# Mutating a minibinder against a Puccinia hydrophobin

Our target was a hydrophobin from Puccinia: MQTPKSFLLLLLSQSLAVHHVIGDMNDPSTYRGSVFPCATGQSGYCGLEIKQQAIFYMLYARKSTKPPITFDCNEQSGTTPYCCNDKKFSYTDPKKNITSTTIVKNTCSIGKKSQN

We began with this minibinder: NRLLRRLRRLQFRVFRLLAEFEERVAANGGRVDPDAAAEAKRLDDEFTVVNARAQELYEPPEEADDSDPRVRRRARRLIRRLERIERRLERLLQ

Every structure and binding outcome you will meet here was predicted by computer, and none was measured.

## A26Q/P61Q

The first design carried A26Q/P61Q. Binder A26, in the first helix, only grazed target Q14, while P61, in a loop, rested against target Y60. Under this variant, interaction with the target was predicted to be disfavoured. No reliable pose emerged, and the starting design remained the current lead. Losing proline may have loosened the loop, but we could not separate the two mutations.

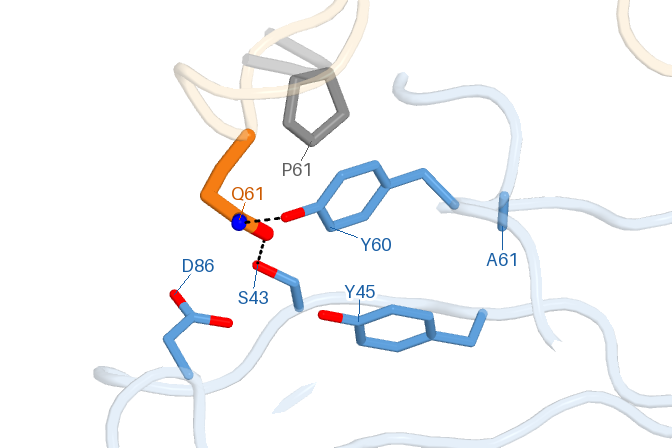
P61Q, with the old side chain in gray, the new one in orange and target residues, including Y45, Y60 and A61, in blue. Dashes in these pictures mark polar contacts in a single prediction; the description keeps to bonds found in a majority of the models.

## F12R/E62N

Next came F12R/E62N. Binder F12, in the first helix, sat among target C46, L48, Y57, L59, Q76 and T79, and loop residue E62 formed a salt bridge with target K63. With these mutations made, the binder was expected to bind far worse. It could not be placed with confidence. Putting a charge in a largely greasy site and neutralizing a salt bridge could each have contributed.

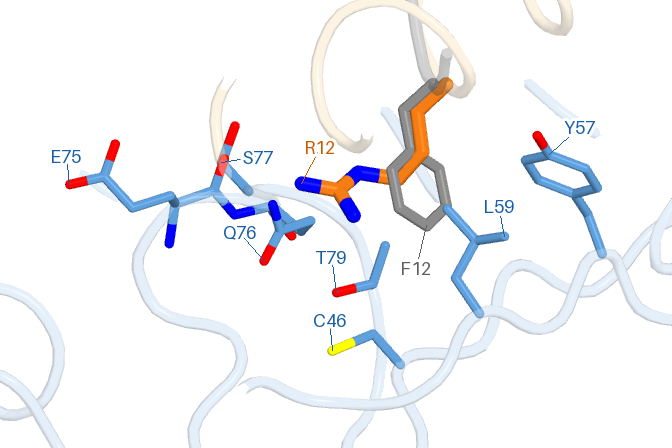
F12R beside target C46, Y57, L59, Q76 and T79.

## F15K

Now take F15K, one turn further along the helix. The binder's phenylalanine lay against target L11, L48, I50 and Y57. The mutation severely compromised predicted affinity, leaving no trustworthy pose. Those neighbours offered a hydrophobic surface, so lysine probably paid the price of pulling its charge out of water with no partner to compensate.

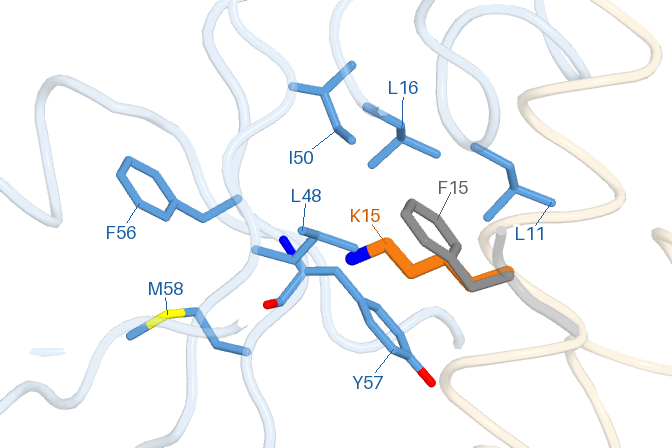
F15K with target L11, L48, I50 and Y57.

## F12H

F12H changed only the binder ring nestled among target C46, L48, Y57, L59, Q76 and T79. Modelled binding worsened sharply, and no convincing complex formed. Histidine is aromatic too, but it is smaller and its nitrogens need hydrogen-bond partners. The likely lesson was that this site needed a nonpolar ring.

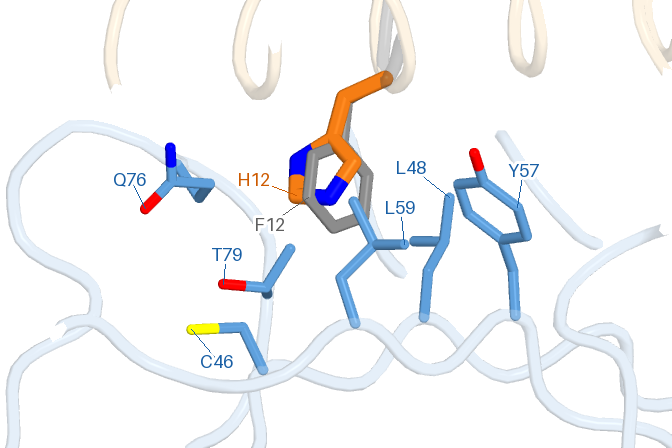
F12H among target C46, L48, Y57, L59, Q76 and T79.

## E22D/K41D

With E22D/K41D, both binder helices changed. E22, in the first, touched target L8, L9 and L12, and K41, in the second, touched target F7. Under this variant, the predicted interaction was strongly favoured, and it became the current lead.

Now, look at what moved. D22 only brushed target Q53, and D41 had no steady contact. The pose shifted: binder Q11 gained packing and a hydrogen bond with target Y57, and F15 traded target L48 for I98. Binder A19 now met target I50. Short, charged aspartates suit greasy surfaces poorly, so they may have discouraged contact with the target's leucine-rich N-terminal stretch and let the binder settle on its strands. Neither mutation could be credited alone, and both were carried forward.

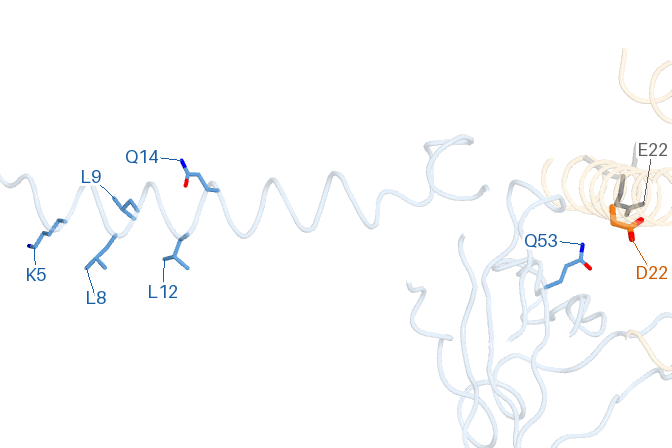
E22D with target L8, L9, L12 and Q53.

## A19F/E23A

On that background came A19F/E23A, both in the first helix. Binder A19 lay against target I50, and E23 against target Q52. With both replaced, the binder was predicted to bind much worse, and its position became uncertain. Phenylalanine may have been too bulky for alanine's space, although removing the glutamate's contact could also have mattered.

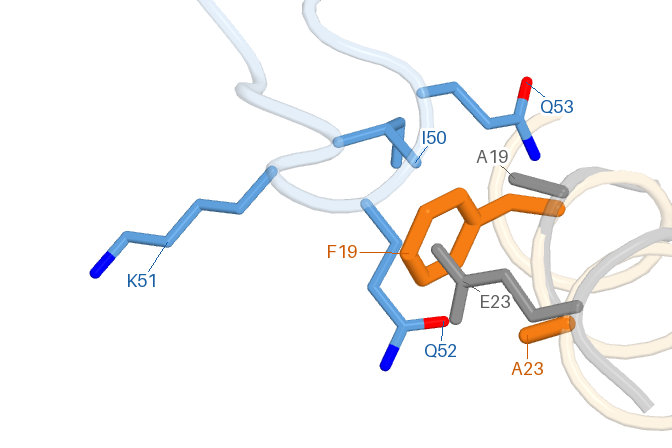
A19F/E23A near target I50, K51, Q52 and Q53.

## Y58L

Y58L took us to the end of the binder's second helix, where the tyrosine touched target Y60 and hydrogen-bonded to the backbone of target R62. The mutation spared predicted affinity, and the current lead stayed in place.

Leucine made no lasting contact. Elsewhere, binder R9 lost its salt bridge with target E75, and T48 lost touch with target K95. Apparently these contacts were dispensable here: a hydrogen bond in a model need not contribute much.

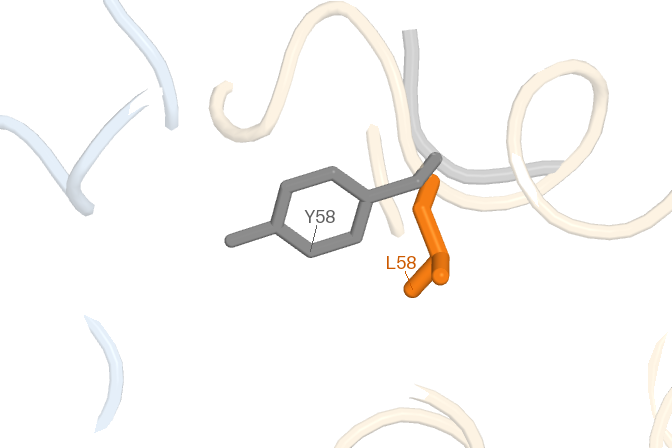
Y58L, with no target residue near enough to be drawn.

## F12M/R16W

Back in the first helix, we had F12M/R16W. Binder F12 occupied its site around target L48, Y57 and L59, while R16 leaned on target L48. Computed binding deteriorated greatly, with no dependable pose. Methionine is hydrophobic but lacks a rigid, flat face, and tryptophan may have crowded its neighbours. Either could have been responsible.

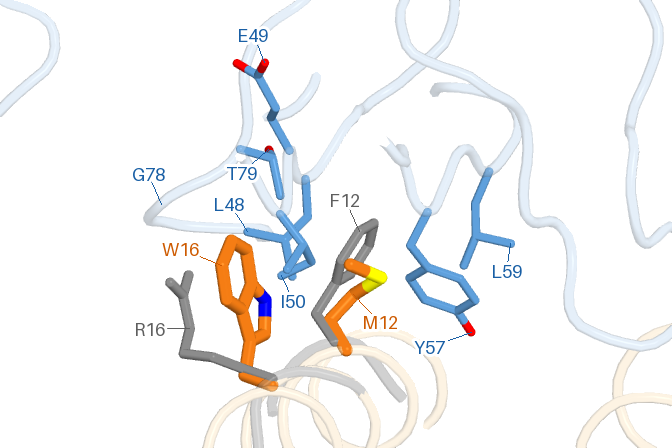
F12M/R16W beside target L48, I50, Y57 and L59.

## T48F/Q55E

Then came T48F/Q55E, in the second helix. Binder T48 sat against target K95 and K96, and Q55 against target N97. Under this variant, interaction was predicted to be heavily disfavoured. No clear arrangement emerged. A large ring might have fitted badly beside the lysines, but a new charge had arrived with it, so the cause was ambiguous.

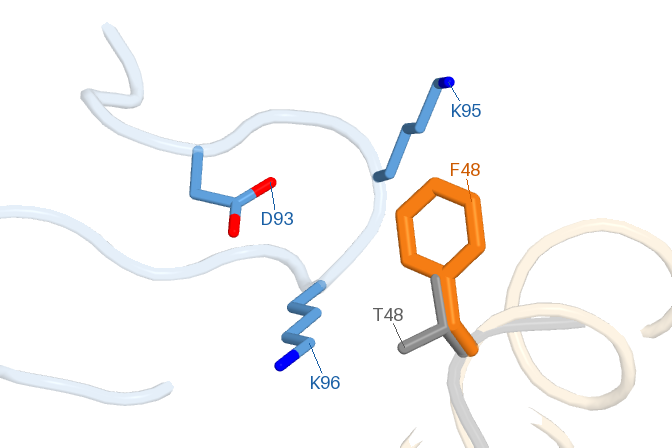
T48F near target D93, K95 and K96.

## Q55E

What about Q55E alone? Here the binder glutamine touching target N97 became an acid of nearly the same shape. With just this change, the binder was expected to bind far worse, again without a reliable pose. So Q55E was damaging enough without T48F, whose own effect stayed unknown. Glutamate lacks the amide's hydrogen-bond donor and is harder to strip of water, and either difference might explain the loss.

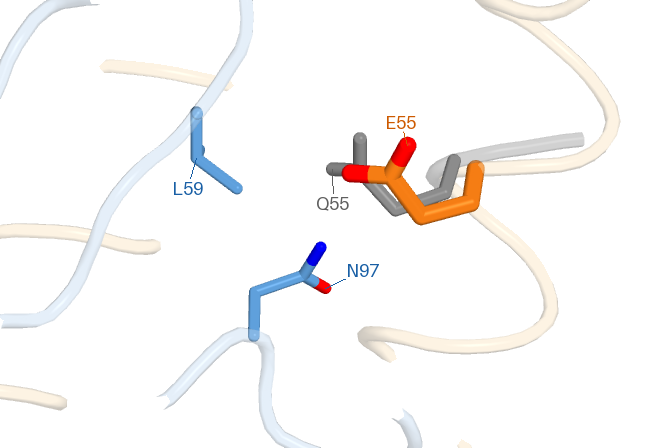
Q55E with target L59 and N97.

## F12Y/R16H

F12Y/R16H added a hydroxyl to the binder ring beside target C46, L48, Y57 and L59, and shortened the neighbour resting on target L48. The pair badly compromised predicted affinity, and the complex was poorly defined. The hydroxyl may have found neither room nor a partner, though histidine's part could not be excluded. By now, every design that replaced F12 had been a large predicted setback.

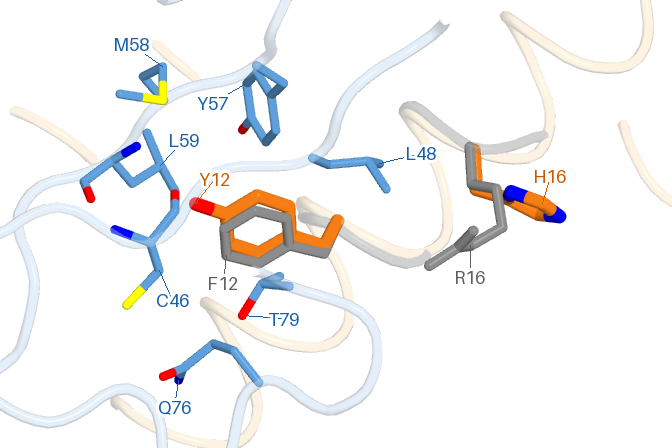
F12Y/R16H among target C46, L48, Y57, L59 and Q76.

## Q55D

Q55D put a shorter, acidic side chain where the binder's glutamine met target N97. Predicted binding worsened markedly. This time we had a pose to inspect: aspartate scarcely reached target N97, and binder Q11 lost its hydrogen bond to target Y57. Together with glutamate, this suggested that a carboxylate was unwelcome here at either length.

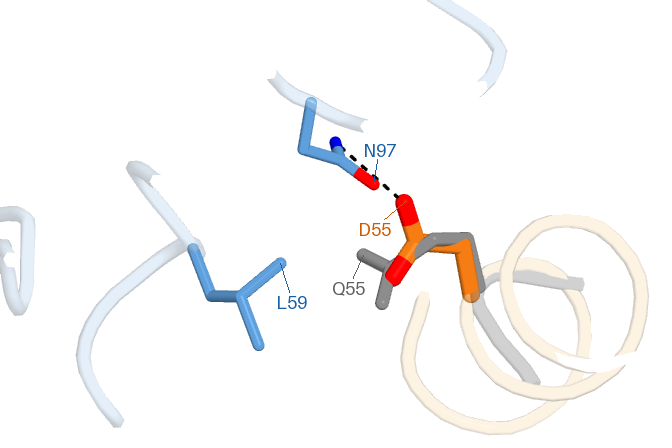
Q55D next to target L59 and N97.

## Q55P

Q55P replaced that same binder glutamine, against target N97, with proline. Under this variant, the modelled interaction was strongly disfavoured. Proline held no steady contact, and target Y57 lost both its hydrogen bond with binder Q11 and its packing with binder N51. Even relief of a like-charge encounter between binder R5 and target R62 did not compensate. Proline lacks a backbone NH, so it probably disturbed the second helix.

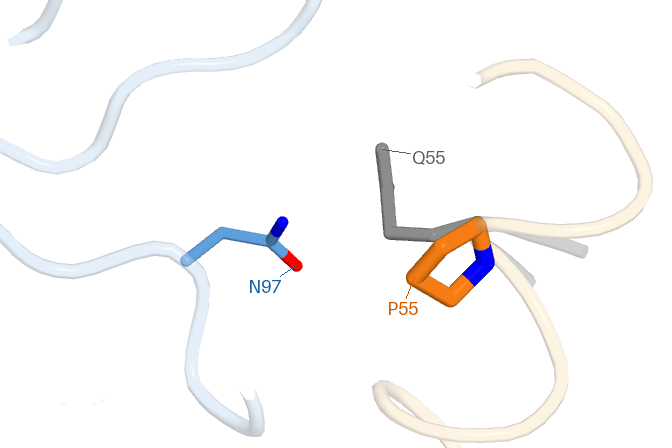
Q55P with target N97.

## A19L

With A19L, the small binder residue facing target I50 grew larger and greasier. Once this mutation was made, the binder was predicted to bind far worse.

Yet there were new contacts. Leucine kept target I50 and added target L9 and L12. As the pose shifted, binder A26 reached target L10 and D44 reached target K5, while F15 swapped target I98 for L48 and Q11 left target Y57. The leucine seemed to draw the binder back toward the N-terminal stretch, at the expense of its fit on the strands.

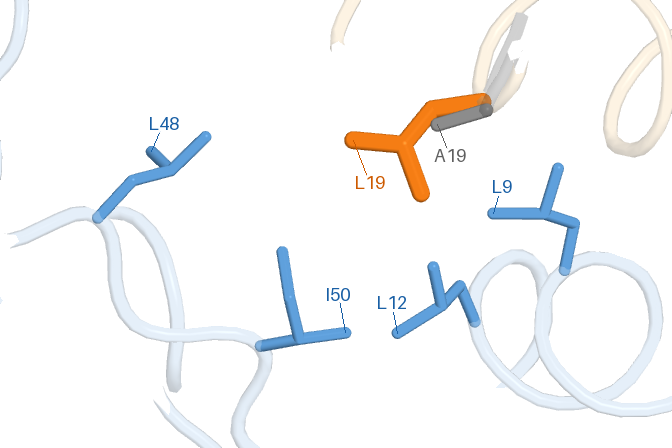
A19L with target L9, L12, L48 and I50.

## F47S

Next, F47S changed a binder phenylalanine in the second helix that lay against target Y57. The mutation greatly compromised computed affinity, and no credible pose remained. Serine is small and polar, so it presumably left that tyrosine without its aromatic cover. It may also have weakened the packing between the binder's own helices.

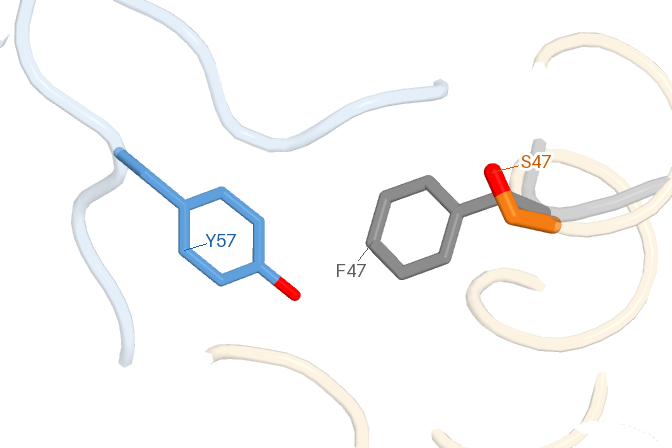
F47S beside target Y57.

## F15I/Q55T

F15I/Q55T introduced two beta-branched residues. Binder F15 had been touching target I50, Y57 and I98, and Q55 target N97. Binding was predicted to worsen substantially.

In the shifted pose, isoleucine retained only target Y57, and binder Q11 and F12 both lost that tyrosine. Threonine did hydrogen-bond to target N97, and binder A52 picked up target K95, but these gains fell short. Isoleucine probably could not span the patch as the ring had, though threonine's share of the loss was unresolved.

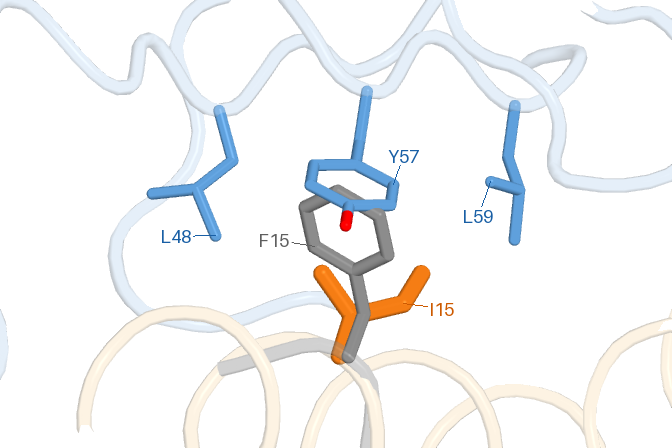
F15I near target L48, Y57 and L59.

## D22S

D22S removed the charge from a binder residue that only skimmed target Q53. Under this variant, interaction was predicted to be disfavoured. The pose moved, serine settled against target L10, binder F15 regained target L48, and Q11 lost its hydrogen bond to target Y57. Like the longer glutamate before it, serine touched the leucine-rich stretch. Aspartate may therefore have helped by being both short and charged, keeping that stretch away.

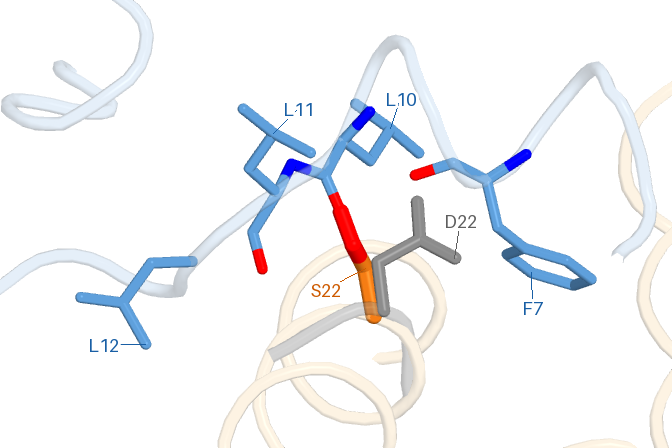
D22S with target F7, L10, L11 and L12.

## Q55N

Q55N shortened the binder side chain resting on target N97 by one carbon and kept its amide. With this mutation, the binder was expected to bind better, and the design became the current lead.

Asparagine hydrogen-bonded to target N97. A short, neutral amide plausibly offered the right reach without the cost of a charge. Notice that binder Q11 lost its hydrogen bond to target Y57 here too, so that loss alone was unlikely to explain the earlier setbacks.

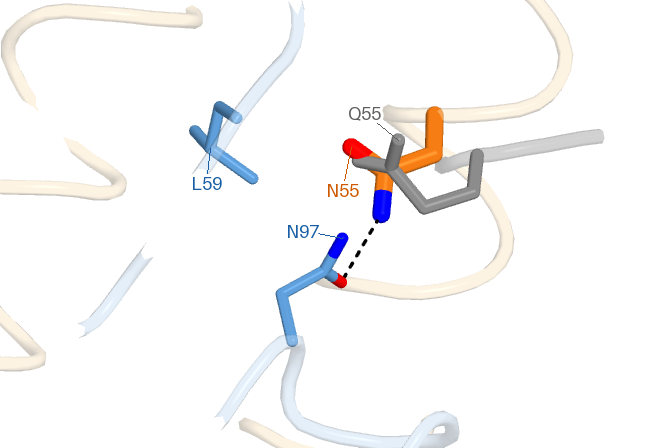
Q55N beside target L59 and N97.

## What this target wanted

The best design overall carried E22D/K41D/Q55N. It had a confidently modelled interface and was predicted to bind far better than the start: NRLLRRLRRLQFRVFRLLAEFDERVAANGGRVDPDAAAEADRLDDEFTVVNARANELYEPPEEADDSDPRVRRRARRLIRRLERIERRLERLLQ

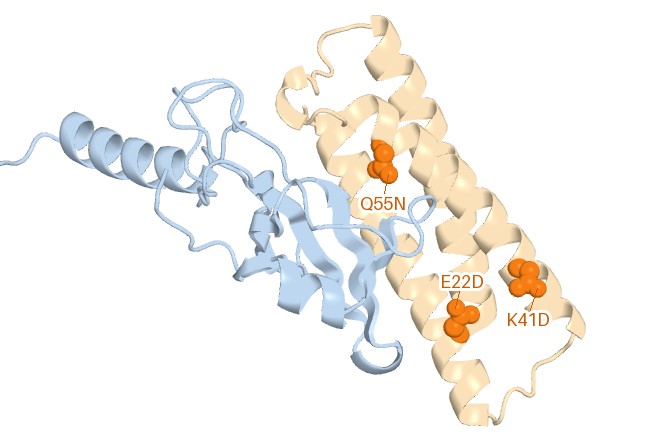
The final complex, with the target in pale blue, the binder in pale orange and the side chains that differ from the start as orange spheres.

So what should you take away? The predictions favoured an aromatic, nonpolar centre: binder F12 in the site around target L48, Y57 and L59, F15 across target I50, Y57 and I98, and F47 against target Y57. Polar replacements at each fared very poorly, and other hydrophobic residues, tried at 12 and 15 only alongside second mutations, offered no rescue.

Around that centre, the models preferred a small alanine at binder position 19, aspartate at 22, introduced together with aspartate at 41, and asparagine at 55 facing target N97. Binder N51 added hydrogen bonds to target Y57, N97 and the K95 backbone. Salt bridges joined binder R5 and R9 to target E75, binder D44 to target K96, and binder E62 to target K63, although none was tested by a lone mutation. Binder position 58 tolerated leucine.

The predictions argued against acids or proline at binder position 55, bulk at 19, and changes that drew the binder toward the target's leucine-rich N-terminal stretch. Above all, they favoured keeping the three phenylalanines seated on the target's strands, with a short, neutral amide at the edge.